Student: How does a nanobody grip a site that mixes exposed charges with small nonpolar patches? The target is a bacterial N-acetyltransferase domain-containing protein.

Its sequence: MEIIRSCQTSDLAGLLELYAELRPHDATLPGPQAMECWQQLLNSPHTEIIVAEIDGRLASTCQLGLVPTLTNGGQPFGIIEHVVTSAPYRRQGLSRKVIEKALSLAWEMGCYKVMLLSGENRPEAHQLYEKIGFQSGIERGFVIKKPINSDPG

The starting nanobody: EVQLVESGGGVVQPGGSLRLSCAASGFTGDILTMYWYRQAAGIERELIARIVSDGRPEYVDSVKGRFTISRDNSENTMYLQMNSLRAEDTGLYYCAAFILNDETLEFEYYWGQGTLVTVSS

Structure prediction before any mutation:
């Protein structure tokens, strides 16, 4: 049975499992820190995590962030990140479904746009986003990452 | 110390079979899910199969019907029976485990060192 829904308190383990598949070499989040981050996400009015549940297992997810503004009539904009579909569940349309649910929530919350960034070497993902209705090439994305201890000591 | 130790890799002809094992030790708590990943030369490591504590297996399409994952909770050991092997199955096979440490209440993810499978004529 397939269910597309917002995350619940009980989803922490399943979400961490999905994120580990996406980033298998990232440092693990310690349990007390994981619980603190989780409570912040669950209580935030500016974050929605959407999951696809297949037979009681989390199979796909994305995260929607909302950014309040003073422009565009005070309407917020949204950002989608952390789109993951577990390998056994690929090619079943789950990524599309979680993203479309995130878009529906964004529109209900008054967003005037939703945007995302995708790596240049992800043509299947680019095709998916375009089929959903995202436009590429209308803005240029710029990314700067915090250096990882770039000083020698 | 938590350790995941893979074994059973080797050289096999196309159409042949191998059985991989992964033994987990040194952990506290429950192993929630165990995984097999493989990594071919020049390619990112990919998940190919996983199995939850109740024994339900999940597979990617490229191995369905040829590979069988199983686990023995009493021995904390997972197996991958690989049949009808093909040249594209060549690679380094890693075991991984997702563990709930019941003393610290932390979720932990561990990797084995990998075992090499070579399918060649």
């Amino acid at each position: 049975m397939e269910i597309i829904r917002s995350c619940q308190t009980s989803d922490l383990a399943g979400l961490l499992e999905l994120y580990a598949e996406l980033r298998p070499h990232d440092a693990t989040l310690p349990g007390p820190q994981a619980m603190e981050c989780w409570q912040q996400l669950l209580n935030s009015p500016h974050t929605e995590i959407i999951v696809a549940e297949i037979d009681g297992r989390l199979a796909s997810t994305c995260q929607l962030g909302l950014v309040p503004t003073l422009t565009n009539g005070g309407q917020p904009f949204g950002i989608i990140e952390h789109v993951v579909t577990s390998a056994p569940y690929r090619r079943q349309g789950l990524s599309r479904k979680v993203i479309e649910k995130a878009l529906s929530l964004a529109w209900e919350m008054g967003c005037y746009k939703v945007m995302l960034l995708s790596g240049e070497n992800r043509p299947e993902a680019h095709q998916l986003y375009e089929k959903i209705g995202f436009q590429s090439g209308i803005e240029r994305g710029f990314v700067i990452k915090k250096p990882i201890n770039s000083d020698p000591g | 110390e938590v350790q995941l130790v893979e074994s059973g890799g080797g050289v096999v002809q196309p159409g042949g079979s191998l059985r991989l094992s992964c033994a987990a030790s040194g952990f506290t708590g429950d192993i929630l899910t165990m995984y097999w990943y493989r990594q071919a030369a020049g390619i990112e490591r990919e998940l190919i199969a996983r199995i939850v504590s109740d024994g339900r297996p999940e597979y990617v399409d490229s191995v369905k019907g040829r590979f069988t994952i199983s686990r023995d909770n009493s021995e904390n050991t997972m197996y991958l029976q690989m049949n009808s092997l093909r040249a594209e199955d060549t690679g380094l096979y890693y075991c991984a485990a997702f563990i709930l440490n019941d003393e610290t209440l932390e979720f932990e993810y561990y990797w084995g060192q990998g075992t090499l499978v070579t399918v060649s004529s």

Tutor: It has to cover nonpolar surface without burying charges that lack partners. Every effect on binding here, like every structure, is computed rather than measured. Numbering runs sequentially along each chain, not by an antibody scheme.

Student: Is binding better after changing the binder's Val52 to Leu, in CDR2, or not?

Tutor: No, it's predicted to be worse, so Val52 stays. Neither design has a reliable placement on the target, so contacts can't explain why.

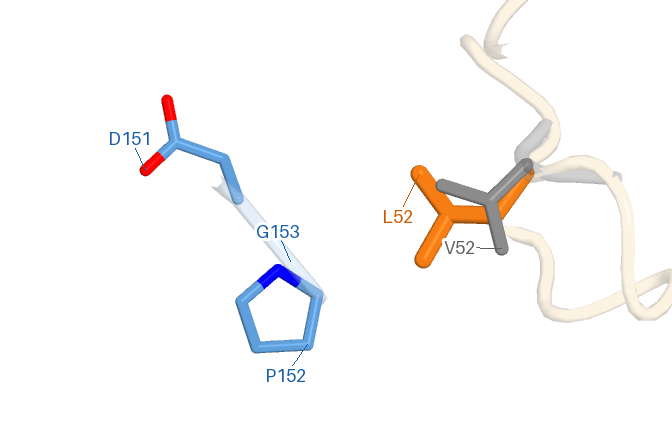
Val52 to Leu overlaid, with the old side chain gray, the new one orange, and target Asp151, Pro152 and Gly153 blue. Only one of the repeated predictions is pictured each time, with dashes for its possible hydrogen bonds; the description keeps to bonds found in a majority of the models.

Student: Which direction does affinity move with Phe98 to Trp, in CDR3?

Tutor: Downward, in the prediction, so Phe98 stays. Tryptophan is bulkier, but with both placements uncertain, I can't point to a clash.

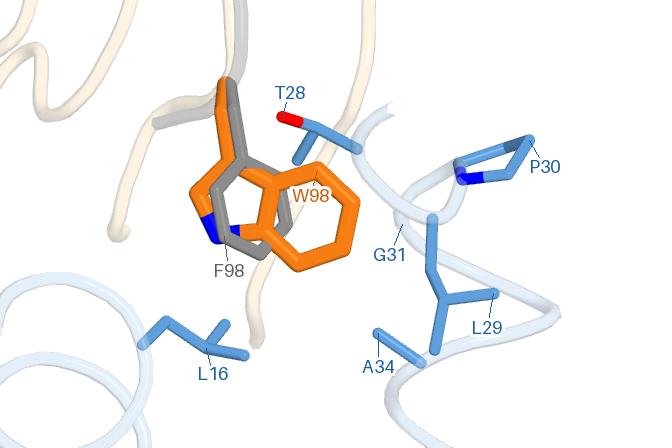
Phe98 to Trp overlaid, with target Leu16, Thr28, Leu29, Pro30, Gly31 and Ala34.

Student: Does Glu58 to Arg, in CDR2, make it bind better?

Tutor: No, it's expected to bind worse than the start, which we keep. The charge reverses, but there is no dependable interface to interpret.

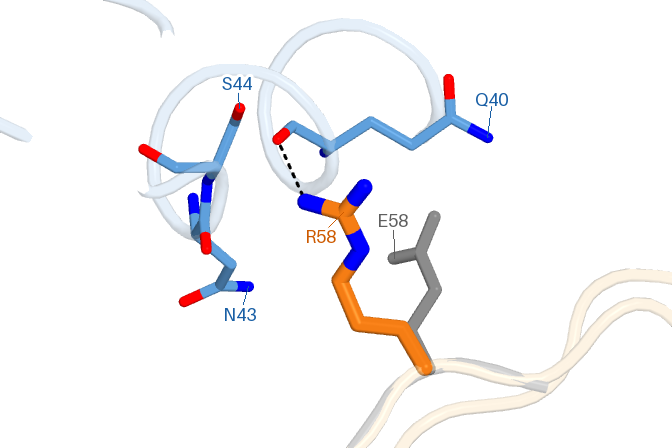
Glu58 to Arg overlaid, with target Gln40, Asn43 and Ser44.

Student: Is binding better after Glu106 to Ser, in CDR3?

Tutor: Better, yes, as predicted. The nanobody now takes a definite position, with Ser106 hydrogen-bonding to the backbone of target Gly31. A small hydroxyl side chain plausibly fits against this loop more easily than a long, charged one. This becomes the best design so far.

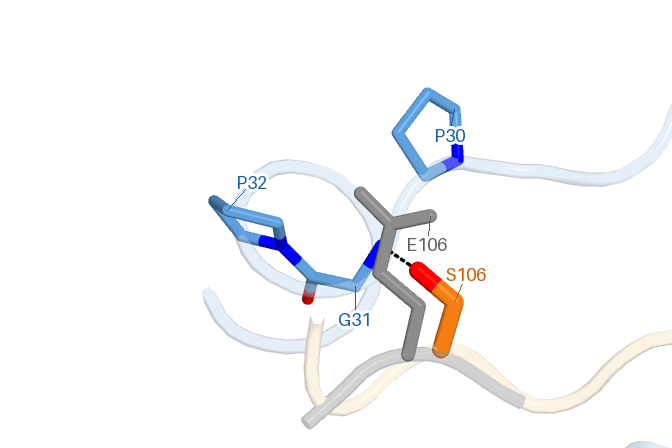
Glu106 to Ser, with target Pro30, Gly31 and Pro32.

Student: From there, where does affinity go with neighbouring Phe107 to Leu?

Tutor: Sharply downward, by the computation. Phe107 rests against Leu12, Ala13 and Leu16 on a target helix, whereas the leucine variant has no clear binding position. That nonpolar patch may suit a broad ring, and we keep it.

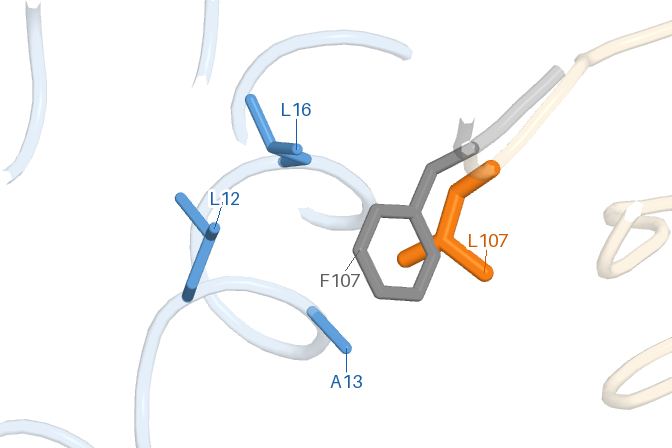
Phe107 to Leu overlaid, with target Leu12, Ala13 and Leu16.

Student: Does Tyr35 to His, in CDR1, improve binding?

Tutor: Yes, predicted binding goes up, and His35 is carried forward. Tyrosine both touches target Glu17 and hydrogen-bonds to it, while histidine keeps only the packing. The smaller ring may sit more comfortably beside the acid, though the contacts alone don't explain the gain.

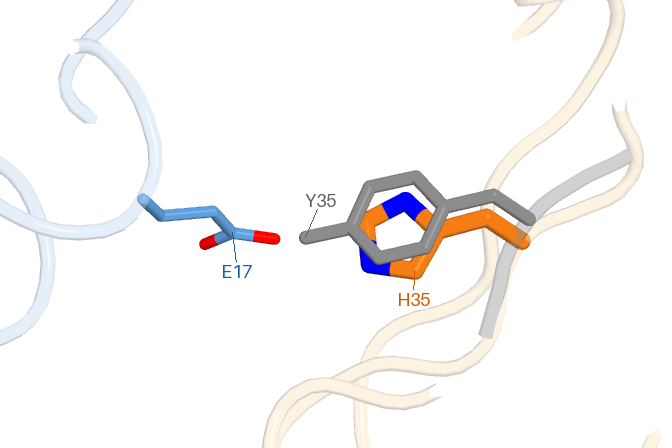
Tyr35 to His, with target Glu17.

Student: Is binding better after Phe98 to Leu, or not?

Tutor: Better, the prediction says, so Leu98 joins Ser106 and His35. Both side chains lie against target Ala13, Leu16 and Glu17, but contacts shift elsewhere. Binder Tyr37 now meets target Glu21, and binder Glu44 touches target Pro24 and hydrogen-bonds to His25. Meanwhile, binder Leu47 leaves target Ala87, binder Val52 leaves target Arg57, and binder Arg56 loses its hydrogen bond to the backbone of target Asp55. Perhaps the smaller leucine lets the whole nanobody settle differently.

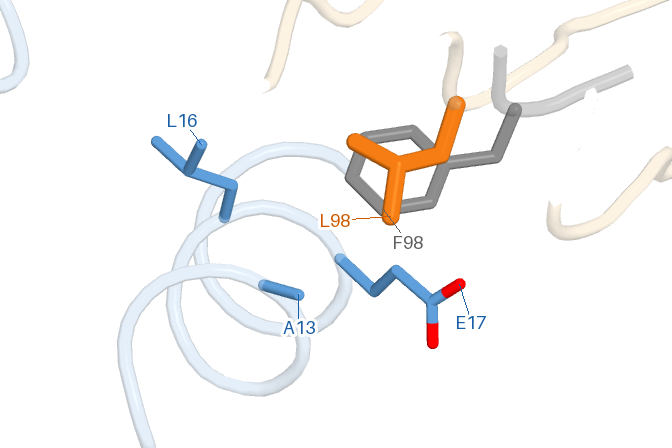
Phe98 to Leu, with target Ala13, Leu16 and Glu17.

Student: Which way does affinity move with Tyr109 to Arg, in CDR3?

Tutor: Far downward, as modelled, so Tyr109 stays. It lies against target Glu17 and Ala20, and its backbone hydrogen-bonds to target Thr28. With arginine, the placement becomes uncertain. A positive charge near that glutamate apparently can't substitute for the ring's packing.

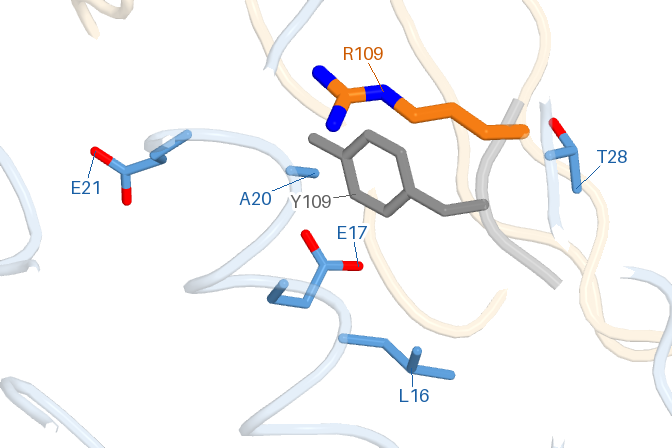
Tyr109 to Arg, with target Leu16, Glu17, Ala20, Glu21 and Thr28.

Student: Does Thr104 to Ser, also in CDR3, make it bind better?

Tutor: No, predicted binding stays about the same. Either residue touches target Pro32, suggesting that threonine's extra methyl group matters little. The best design so far retains Thr104.

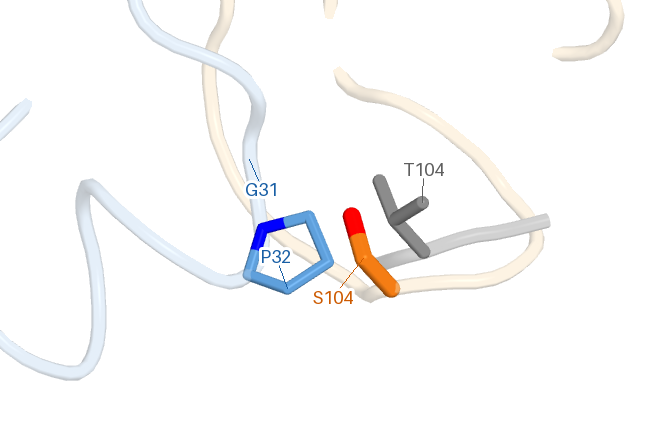
Thr104 to Ser, with target Gly31 and Pro32.

Student: Is binding better after Glu58 to Arg, this time in the best design so far?

Tutor: No, it's predicted to be far worse. Here Glu58 forms a salt bridge with target Arg57, nestles against Pro88 and Tyr89, and hydrogen-bonds to that tyrosine. The arginine variant has no settled position, plausibly because two positive charges would face each other. Glu58 stays.

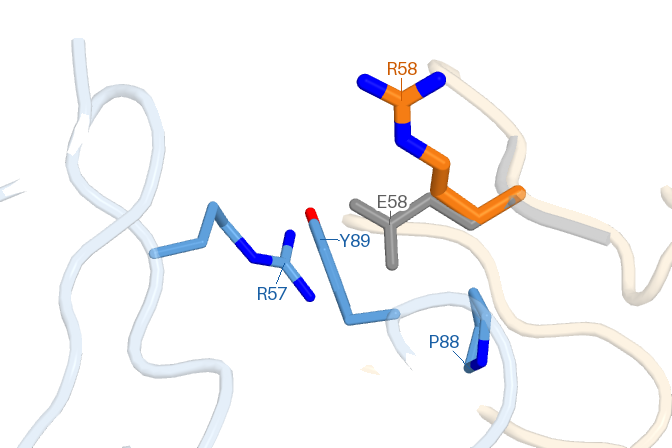
Glu58 to Arg overlaid, with target Arg57, Pro88 and Tyr89.

Student: Where does affinity go with Phe107 to Ile?

Tutor: Downward, in the prediction, so Phe107 remains. In this design the ring touches target Leu12 and Ala13, while isoleucine touches Ala13 and Leu16. Binder Glu44 also loses its packing against target Pro24 and His25, and binder Glu46 loses its salt bridge to target Arg90. The branched side chain may shift how the framework sits.

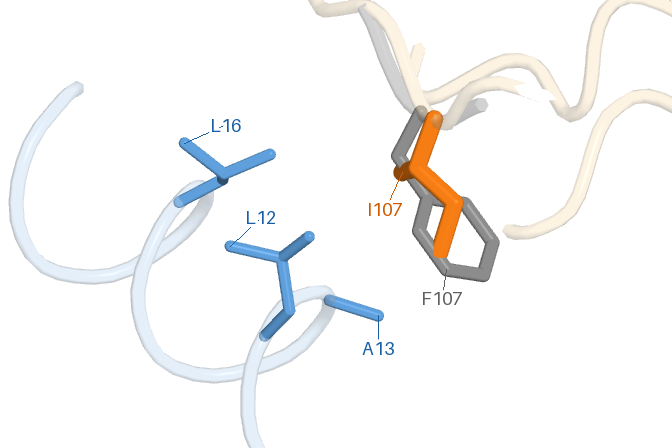
Phe107 to Ile, with target Leu12, Ala13 and Leu16.

Student: Does Glu58 to Leu strengthen binding?

Tutor: No, it's expected to bind far worse, with no trustworthy placement. Leucine can supply neither the salt bridge to target Arg57 nor the hydrogen bond to Tyr89. Since a neutral replacement also fares badly, the acid's own interactions probably matter, beyond simply avoiding repulsion. We keep Glu58.

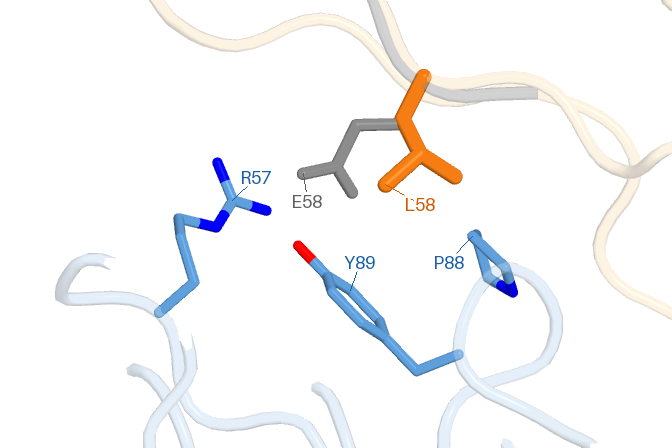
Glu58 to Leu overlaid, with target Arg57, Pro88 and Tyr89.

Student: Is binding better after Leu98 to Tyr?

Tutor: No, computed binding is far worse, so Leu98 stays. Leucine fits against target Ala13, Leu16 and Glu17, while tyrosine leaves the complex ill-defined. Limited room beside that helix would be consistent with leucine beating phenylalanine, and with tryptophan trailing phenylalanine earlier.

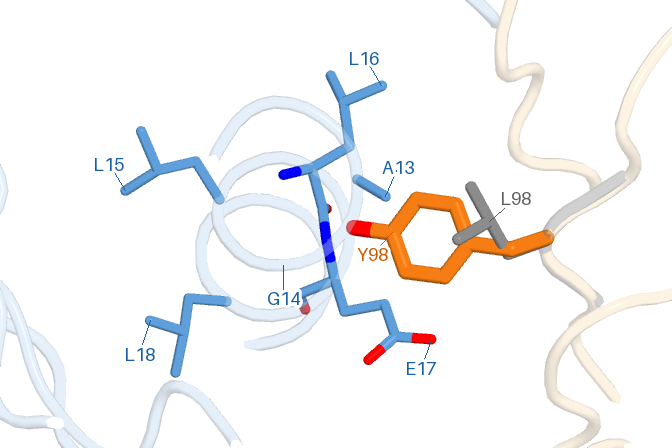
Leu98 to Tyr overlaid, with target Ala13 through Leu18.

Student: Which direction does affinity move with Arg56 to Trp, in CDR2?

Tutor: Steeply downward, as predicted, so Arg56 stays. It sits near target Arg57, a like charge, yet the tryptophan variant can't be reliably placed. The bulky ring may be hard to accommodate, but the contacts don't establish that.

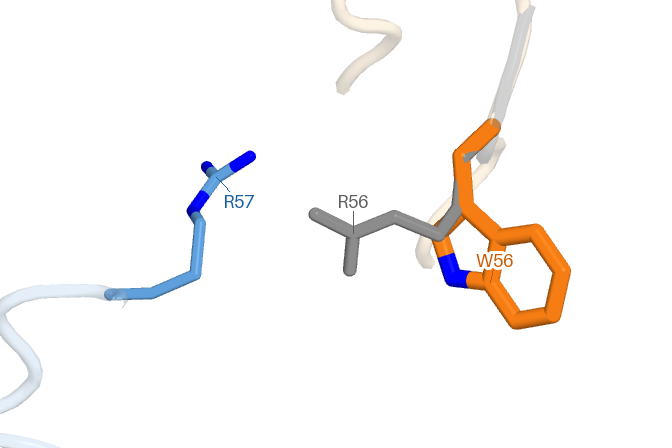
Arg56 to Trp overlaid, with target Arg57.

Student: Does Arg56 to Asp make it bind better?

Tutor: No, modelled binding is about unchanged, and Arg56 remains. Aspartate removes the like-charge pairing with target Arg57 but makes no lasting target contact, and binder Ser106 loses its hydrogen bond to target Gly31. Those effects might cancel, or charge here may matter little.

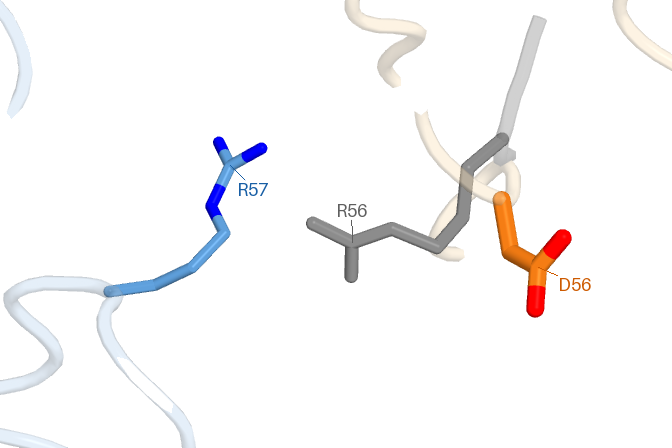
Arg56 to Asp, with target Arg57.

Student: Is binding better after Phe107 to Asn, or not?

Tutor: It's predicted to be worse, so we keep Phe107. Asparagine touches target Ala13 but no longer Leu12, and a small polar amide probably covers this patch poorly. Still, nonpolar leucine suffers a larger drop in an earlier design, so shape seems to matter as well.

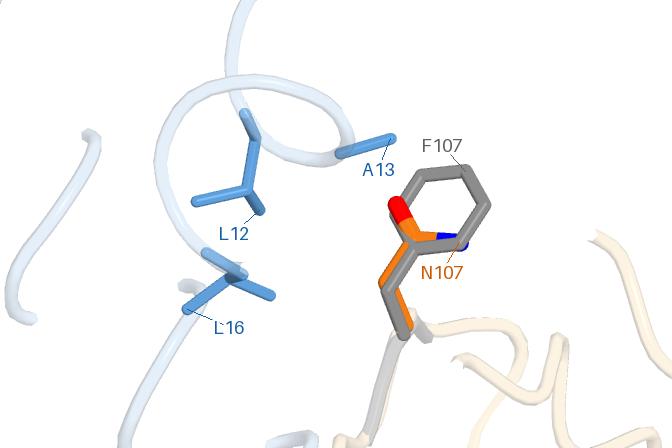
Phe107 to Asn, with target Leu12, Ala13 and Leu16.

Student: Which design is best overall?

Tutor: The one combining Glu106 to Ser, Tyr35 to His and Phe98 to Leu. It has a well-defined modelled interface and is predicted to bind far better than the start.

Its sequence: EVQLVESGGGVVQPGGSLRLSCAASGFTGDILTMHWYRQAAGIERELIARIVSDGRPEYVDSVKGRFTISRDNSENTMYLQMNSLRAEDTGLYYCAALILNDETLSFEYYWGQGTLVTVSS

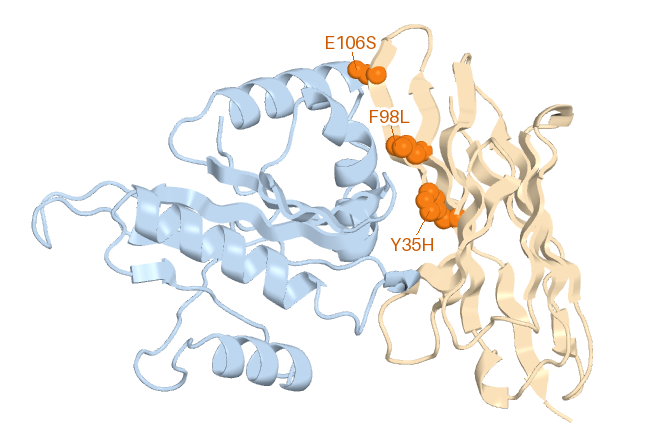
The final complex, with the target pale blue, the binder pale orange, and side chains that differ from the start as orange spheres.

Student: So what does this target want from a binder?

Tutor: The predictions favor closely fitted CDR3 packing along the target helix from Leu12 to Ala20: phenylalanine at binder position 107, compact leucine at 98 and tyrosine at 109. They also favor histidine at 35 against target Glu17, and a small hydrogen-bonding serine at 106 beside target Gly31.

Among charges, they favor binder Glu58 facing target Arg57 and Tyr89. Binder Arg50 and Glu46 also form salt bridges with target Glu21 and Arg90 respectively, though no variant tests them directly.

Position 104 tolerates serine, and 56 tolerates aspartate. The predictions argue against aromatic rings at 98, tryptophan at 56, giving up the acid at 58, or losing the rings at 107 and 109.